Antibody substitutions at a charged surface of a HicB family antitoxin

This site on the type II toxin-antitoxin system HicB family antitoxin mixes acidic, basic and nonpolar side chains across a sheet and a neighbouring helix. A binder has to cover the nonpolar patches without leaving nearby charges buried and unpaired. All structures and binding outcomes here were predicted by computer, and none was measured.

Target sequence: MKFTIIIEEGEDGYLLSEVVELSGCRSQAKSYEELIRRTRKAILVYLEAEKPQRLTRFVGIRQIDVEA

Starting antibody Fv: VH: EVQLVESGGGLVQPGGSLRLSCAASGFTISSYDMNWVRQAPGKGLEWVGFIYIFASRETTEYSTSVKGRFTISRDNSKNTLYLQMNSLRAEDTAVYYCARAAKYPSPDFWGQGTLVTVSS VL: DIQMTQSPSSLSASVGDRVTITCRASSSVAEVHWYQQKPGKAPKLLIYDDDKLESGVPSRFSGSGSGTDYTLTISSLQPEDFATYYCQQYLFNRFTFGQGTKLEIK

Structure prediction before any mutation:
Amino acid sequence: MKFTIIIEEGEDGYLLSEVVELSGCRSQAKSYEELIRRTRKAILVYLEAEKPQRLTRFVGIRQIDVEA
Amino acid sequence: EVQLVESGGGLVQPGGSLRLSCAASGFTISSYDMNWVRQAPGKGLEWVGFIYIFASRETTEYSTSVKGRFTISRDNSKNTLYLQMNSLRAEDTAVYYCARAAKYPSPDFWGQGTLVTVSS
Amino acid sequence: DIQMTQSPSSLSASVGDRVTITCRASSSVAEVHWYQQKPGKAPKLLIYDDDKLESGVPSRFSGSGSGTDYTLTISSLQPEDFATYYCQQYLFNRFTFGQGTKLEIK
């Protein structure tokens, strides 16, 4: 089963993730490797409590440039 | 240095409203998860709710005990967090803490708290 | 919501004692955090992510556990350690605290 994560860097240099398909499934770590490990752990705990609701097929996320 | 200063507590009658403020300095409030946690006299800690921004989206969440009655907001220009409390009940009597979570999800810095007393 | 039950609710101990406080979750949690609170003061973070020591916290404090069972240990109790201790979990944008453990001078 695949999950989509968004990763951002905070002001303090920590990495933060949120799992798109799982509301409130967030993690933080100093490194990418640790972040992925903690995100996997959080997903597993989430799935013990709830089933994800998926109504459409995921196709992708894209960034586009807009001149402003 | 990081500072959080709560204000706006006081005596209010049941059914009344009160707005708490938390003035932050030493960091940008919108860059962190910001929490409200309360403690009734002689009792333990109870999470009230939080607000954060991630992927350019604002999220607020509330404990079931206050959802629908309390609203968390922020004013980034004043670097201030707010808790709007409506339909207050006696069980809302507590010291209310503002807390920053730099090490998500654990609040690592807490203000001194402000006392709210809901009594006739 | 997940319930966090601390044991004991209170205990008396002497300076130099080894103290263990436990926290049990009603179902599996991802990690547990520990706070110390002294009378009239705001809580202070001690341990985050089960076993990581917050900056400035003495090494006599340690945390352990997994799944539903978590432990805070003070290896040699000091006078300043008499306080109330809380465990806390976070799951799905919701925080749950344990009811607290009051540690008193014997």

HC and LC mark residues of the antibody's heavy and light chains, numbered sequentially along each chain. Every step was made on the working design, the best one up to that point, and compared with it.

The first step combined HC T28I, HC A55V and LC Y90I. HC Thr28 grazed target Glu11, and LC Tyr90 grazed target Gly24 and Arg26, while HC Ala55 rested on target Ile6 with its backbone hydrogen-bonded to Glu8. Predicted affinity held level, and the working design stayed. Both HC replacements kept the old contacts, and LC Ile90 made no lasting one. The extra nonpolar bulk apparently found little to cover.

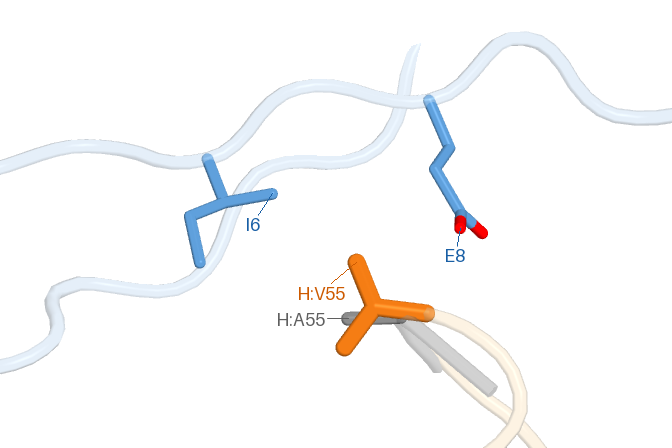
HC A55V beside target Ile6 and Glu8, with the old side chain in gray, the new one in orange and target residues in blue. Throughout, dashed lines are the polar contacts of just the one model drawn; the description keeps to bonds found in a majority of the models.

Step 2 paired HC Y52T with LC F92L. HC Tyr52 hydrogen-bonded to target Glu18 and lay against Arg26, and LC Phe92 covered target Tyr46 and Ala49. The variant came out far behind in the prediction and was dropped. It had no reliable pose to inspect. Threonine is probably too short to reach the glutamate, but with an aromatic ring removed from each chain, the loss could not be assigned to either.

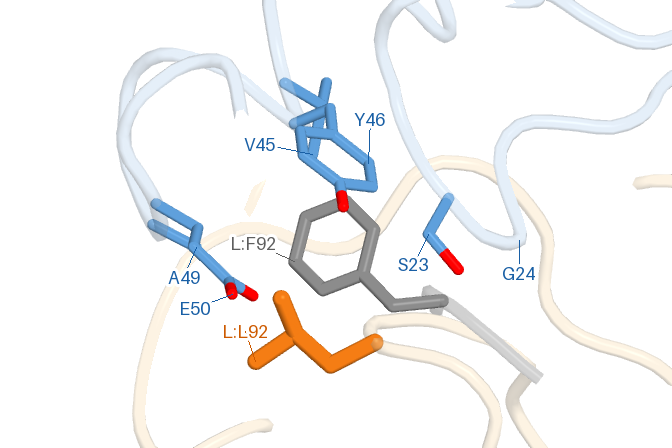
LC F92L with target Val45, Tyr46, Ala49 and Glu50.

Step 3 introduced HC S56H and HC Y104L. HC Ser56 brushed target Glu8. HC Tyr104 lay along target Arg26, Ser27 and Gln28, bonding to the Arg26 backbone and, through its own backbone, to Gln28. The prediction hardly moved, so neither substitution was kept. HC His56 remained marginal, while HC Leu104 sat against target Leu16, Arg26 and Gln28 and retained the Gln28 bond. That bond needs no particular side chain, which may explain the tolerance.

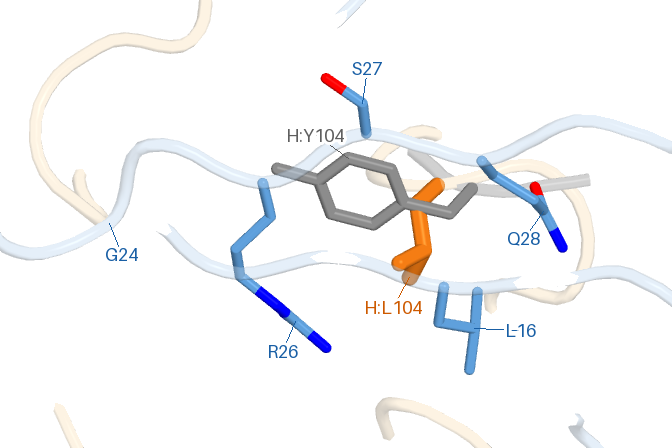
HC Y104L with target Leu16, Arg26, Ser27 and Gln28.

In step 4, HC Y52I again replaced the partner of target Glu18 and Arg26. It came with LC V29Y, where valine just reached target Val45, and LC N93L, where asparagine rested on target Gly24. Predicted affinity fell sharply, and the set was discarded. No dependable complex emerged. Isoleucine cannot hydrogen-bond to a carboxylate, though crowding by the new tyrosine was also possible.

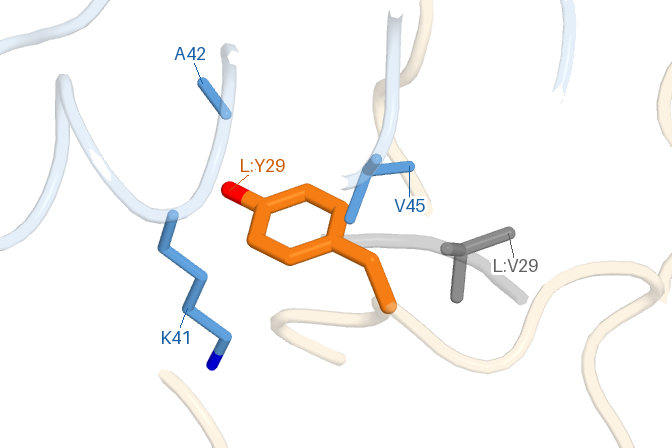
LC V29Y near target Lys41, Ala42 and Val45.

Step 5 made HC D33N and LC S28N. HC Asp33 formed a salt bridge with target Arg26, and LC Ser28 hydrogen-bonded to target Glu48. This pair came out behind in the prediction and was set aside. LC Asn28 kept its bond and added packing, but HC Asn33 lost steady contact. HC Tyr52 picked up a hydrogen bond to the arginine, which probably could not replace the charge pair.

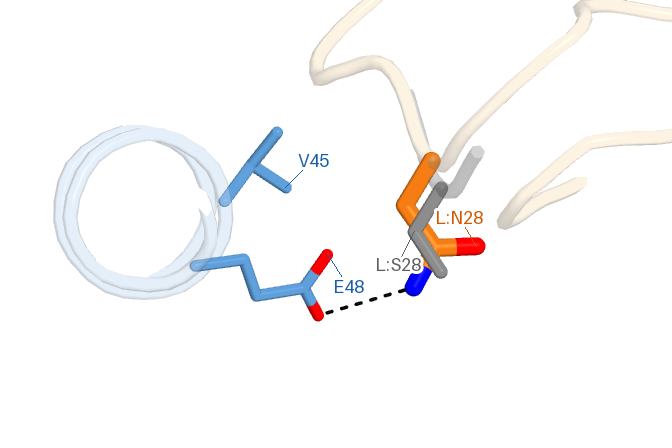
LC S28N with target Val45 and Glu48.

Step 6 tried HC A55S, at the contact with target Ile6 and Glu8, and HC Y104G, removing the ring that lay along target Arg26 to Gln28. Predicted binding was about the same, leaving the working design in place. HC Ser55 traded the Ile6 packing for another hydrogen bond to Glu8, and HC Gly104 still bonded to target Gln28. As with leucine, the backbone seemed to matter more than the ring.

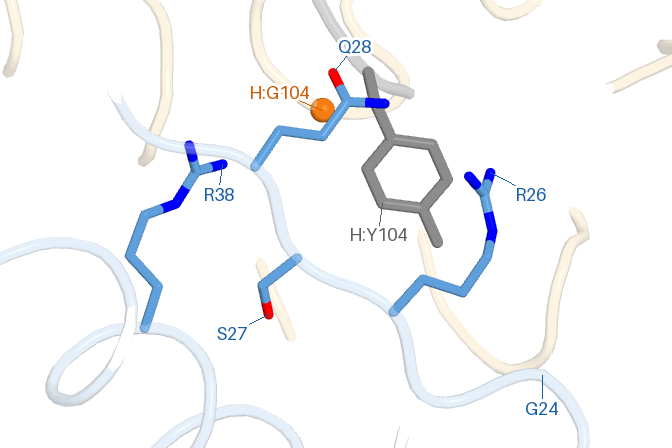
HC Y104G with target Arg26, Ser27, Gln28 and Arg38.

Step 7 combined that same HC Y104G with HC S31N and HC F54E. HC Ser31 hydrogen-bonded to target Glu11, and HC Phe54 spread across target Ile6, Glu8, Leu16, Ser17 and Glu18. The result was a large fall in predicted affinity, and nothing was kept. The pose was uncertain. Since the glycine had been tolerated before, the likeliest cause was HC Glu54, which would put a negative charge on a nonpolar patch between target glutamates.

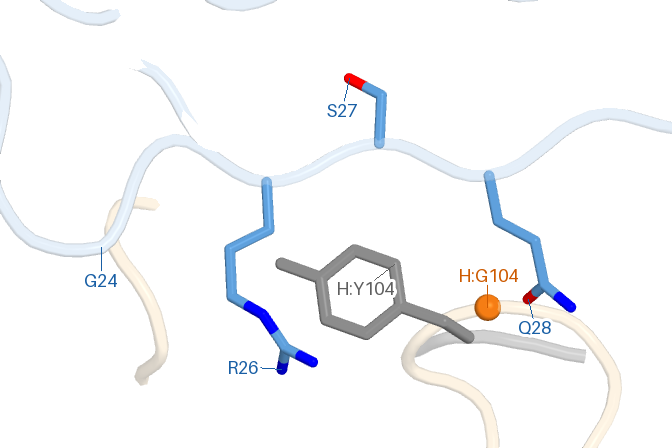
HC Y104G laid onto the earlier design's pose, with target Arg26, Ser27 and Gln28.

Step 8 brought in HC S31K and HC A55K, replacing the serine bonded to target Glu11 and the alanine against target Ile6 and Glu8. The prediction put this variant far behind, and it was rejected. No convincing pose was found. Lysines might seem suited to these acidic neighbours, but their length may not fit where small residues sat close to the target.

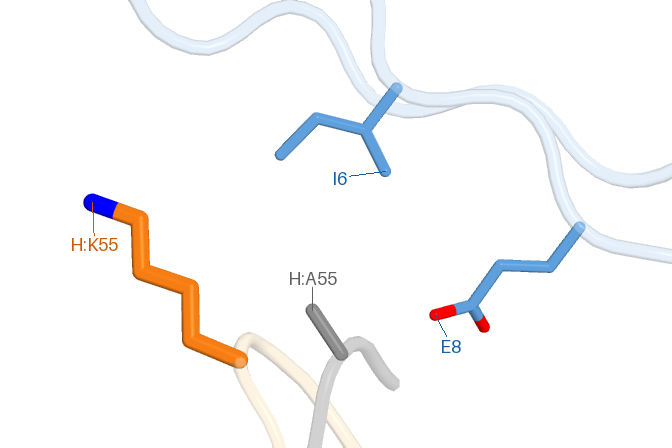
HC A55K with target Ile6 and Glu8.

Step 9 joined HC Y52S, at the contact with target Glu18 and Arg26, to LC A30Y and LC N93L. LC Ala30 bonded through its backbone to target Lys41, and LC Asn93 touched target Gly24. Predicted affinity fell, so the working design stood. Again the antibody could not be placed with confidence. This was common to every replacement of HC Tyr52, suggesting that its ring and reach mattered, although it was never changed alone.

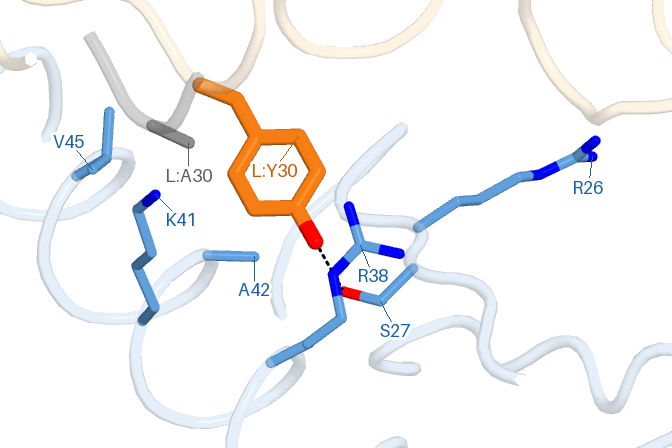
LC A30Y with target Arg38, Lys41, Ala42 and Val45.

Step 10 made HC P105L and LC A30V. HC Pro105 had no stable contact, and LC Ala30 offered its backbone bond to target Lys41. The pair came out ahead in the prediction and became the working design. HC Leu105 packed against target Arg26 and Gln28 and made a backbone bond to Gln28, plausibly because leucine has the amide hydrogen that proline lacks. HC Tyr104 shifted toward target Tyr14, Ala29 and Glu34. LC Val30 kept its bond and nestled against target Lys41, Ala42 and Val45. The added packing may have outweighed a lost salt bridge between LC Asp50 and target Lys41.

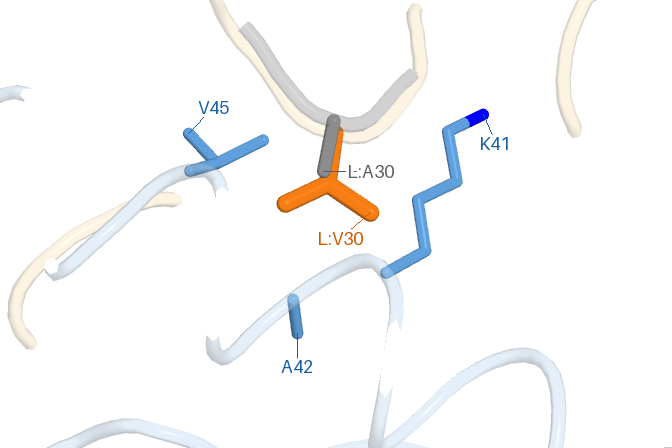
LC A30V with target Lys41, Ala42 and Val45.

Step 11 tested HC S56G and LC F95Y. HC Ser56 only skimmed target Glu8, and LC Phe95 had no persistent contact. Predicted affinity rose, and both substitutions were carried forward. HC Gly56 stayed peripheral and LC Tyr95 just reached target Arg26, while HC Ala102 lost a backbone bond to target Gln28 and LC Asn93 left target Gly24. These contacts did not explain the gain.

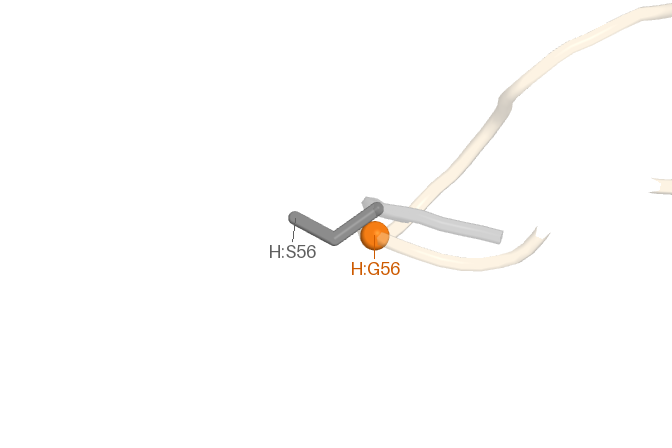
HC S56G, with no target residue near enough to be drawn.

Step 12 returned to HC A55S, beside target Ile6 and Glu8, together with LC Y95A, which removed the ring near target Arg26. The design came out behind in the prediction and was not adopted. HC Ser55 behaved as before, LC Ala95 lost touch with the target, and the bond from HC Tyr52 to target Glu18 disappeared. Because the serine had been tolerated earlier, the missing ring was the stronger suspect, perhaps as a support for neighbouring loops.

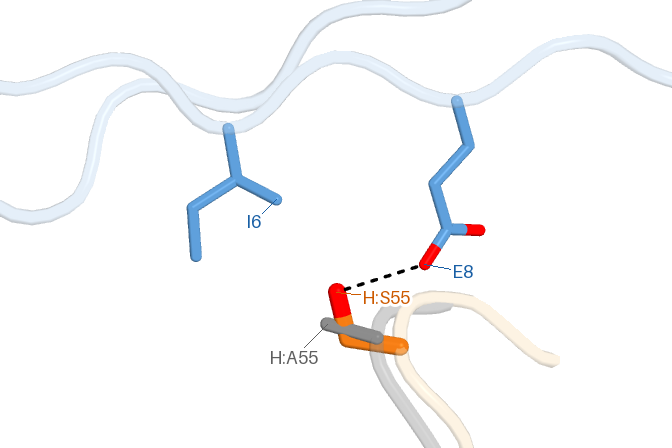
HC A55S with target Ile6 and Glu8.

Step 13 paired HC E58P, at a position without steady contact, with LC F92G, whose phenylalanine covered target Tyr46, Ala49 and Glu50. There was no clear change in predicted affinity, and the working design was retained. HC Pro58 made no lasting contact either. LC Gly92 merely skirted target Ser23, Gly24 and Tyr46, and LC Asn93 regained Gly24. The ring seemed to contribute less than its contacts implied.

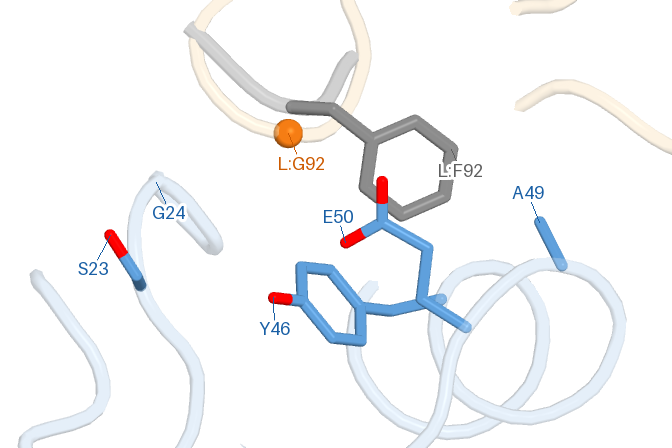
LC F92G with target Gly24, Tyr46, Ala49 and Glu50.

Step 14 made HC F54M and HC A55P. HC Phe54 spanned target Ile6 to Glu8 and Leu16 to Glu18, with HC Ala55 alongside on Ile6 and Glu8. Predicted affinity declined, and the pair was dropped. HC Met54 reached only target Ile6, Glu8 and Glu18. HC Pro55 touched Glu8 but lost the Ile6 packing and the backbone bond, which proline cannot donate. Either change could have weakened the hold on the sheet.

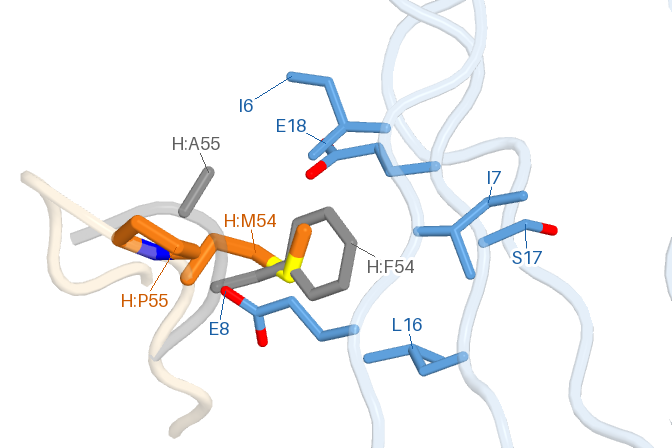
HC F54M and HC A55P with target Ile6, Glu8, Leu16 and Glu18.

Step 15 combined HC A102I, HC P107F and LC E31N. HC Ala102 lightly touched target Asp12 and Gln28, HC Pro107 had no steady contact, and LC Glu31 formed a salt bridge with target Arg38. The set came out ahead in the prediction and was adopted. HC Ile102 and HC Lys103 packed on target Tyr14, while target Asp12 gained a hydrogen bond from HC Tyr32 and a salt bridge from HC Arg100. HC Phe107 stayed off the target, and LC Asn31 only grazed Arg38. The closer fit around Tyr14 and Asp12 probably outweighed the lost salt bridge, though no substitution was isolated.

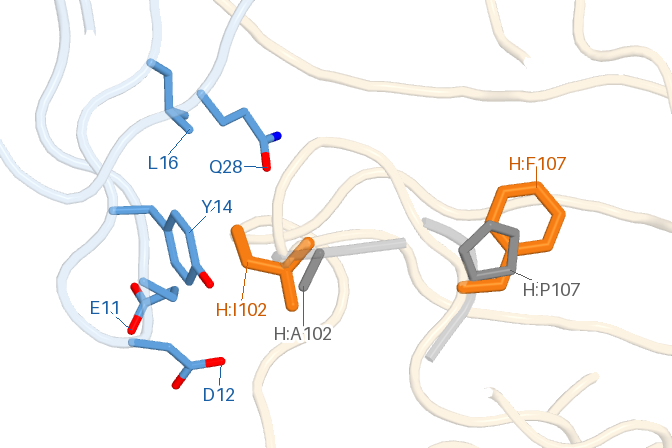
HC A102I and HC P107F with target Asp12, Tyr14 and Gln28.

That design was the best overall, far ahead of the start in the prediction and with a confidently modelled interface. It carried HC S56G, A102I, P105L and P107F, and LC A30V, E31N and F95Y.

Final sequence: VH: EVQLVESGGGLVQPGGSLRLSCAASGFTISSYDMNWVRQAPGKGLEWVGFIYIFAGRETTEYSTSVKGRFTISRDNSKNTLYLQMNSLRAEDTAVYYCARAIKYLSFDFWGQGTLVTVSS VL: DIQMTQSPSSLSASVGDRVTITCRASSSVVNVHWYQQKPGKAPKLLIYDDDKLESGVPSRFSGSGSGTDYTLTISSLQPEDFATYYCQQYLFNRYTFGQGTKLEIK

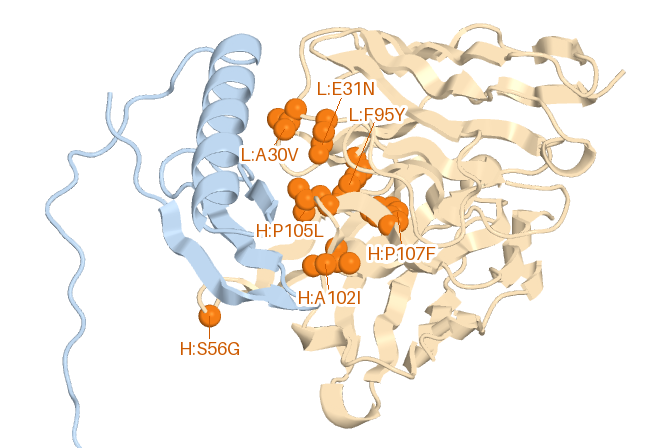
The final complex, with the target in pale blue, the antibody in pale orange and side chains that differ from the start as orange spheres.

With the caveat that substitutions always came in groups, the predictions favored a firm hold on the target's sheet: phenylalanine at HC 54 over Ile6 and Leu16, tyrosine at HC 52 reaching Glu18, and aspartate at HC 33 pairing with Arg26. They also favored aliphatic side chains at HC 102 against target Tyr14, at HC 105 against target Arg26 and Gln28, and at LC 30 against the target helix. Glycine at HC 56 with tyrosine at LC 95 helped for unclear reasons. The rings at LC 92 and, in the starting pose, HC 104 appeared dispensable. Changes to avoid were shortening HC Tyr52, neutralizing HC Asp33, placing an acid at HC 54, putting lysines at HC 31 and 55, and combining methionine at HC 54 with proline at HC 55.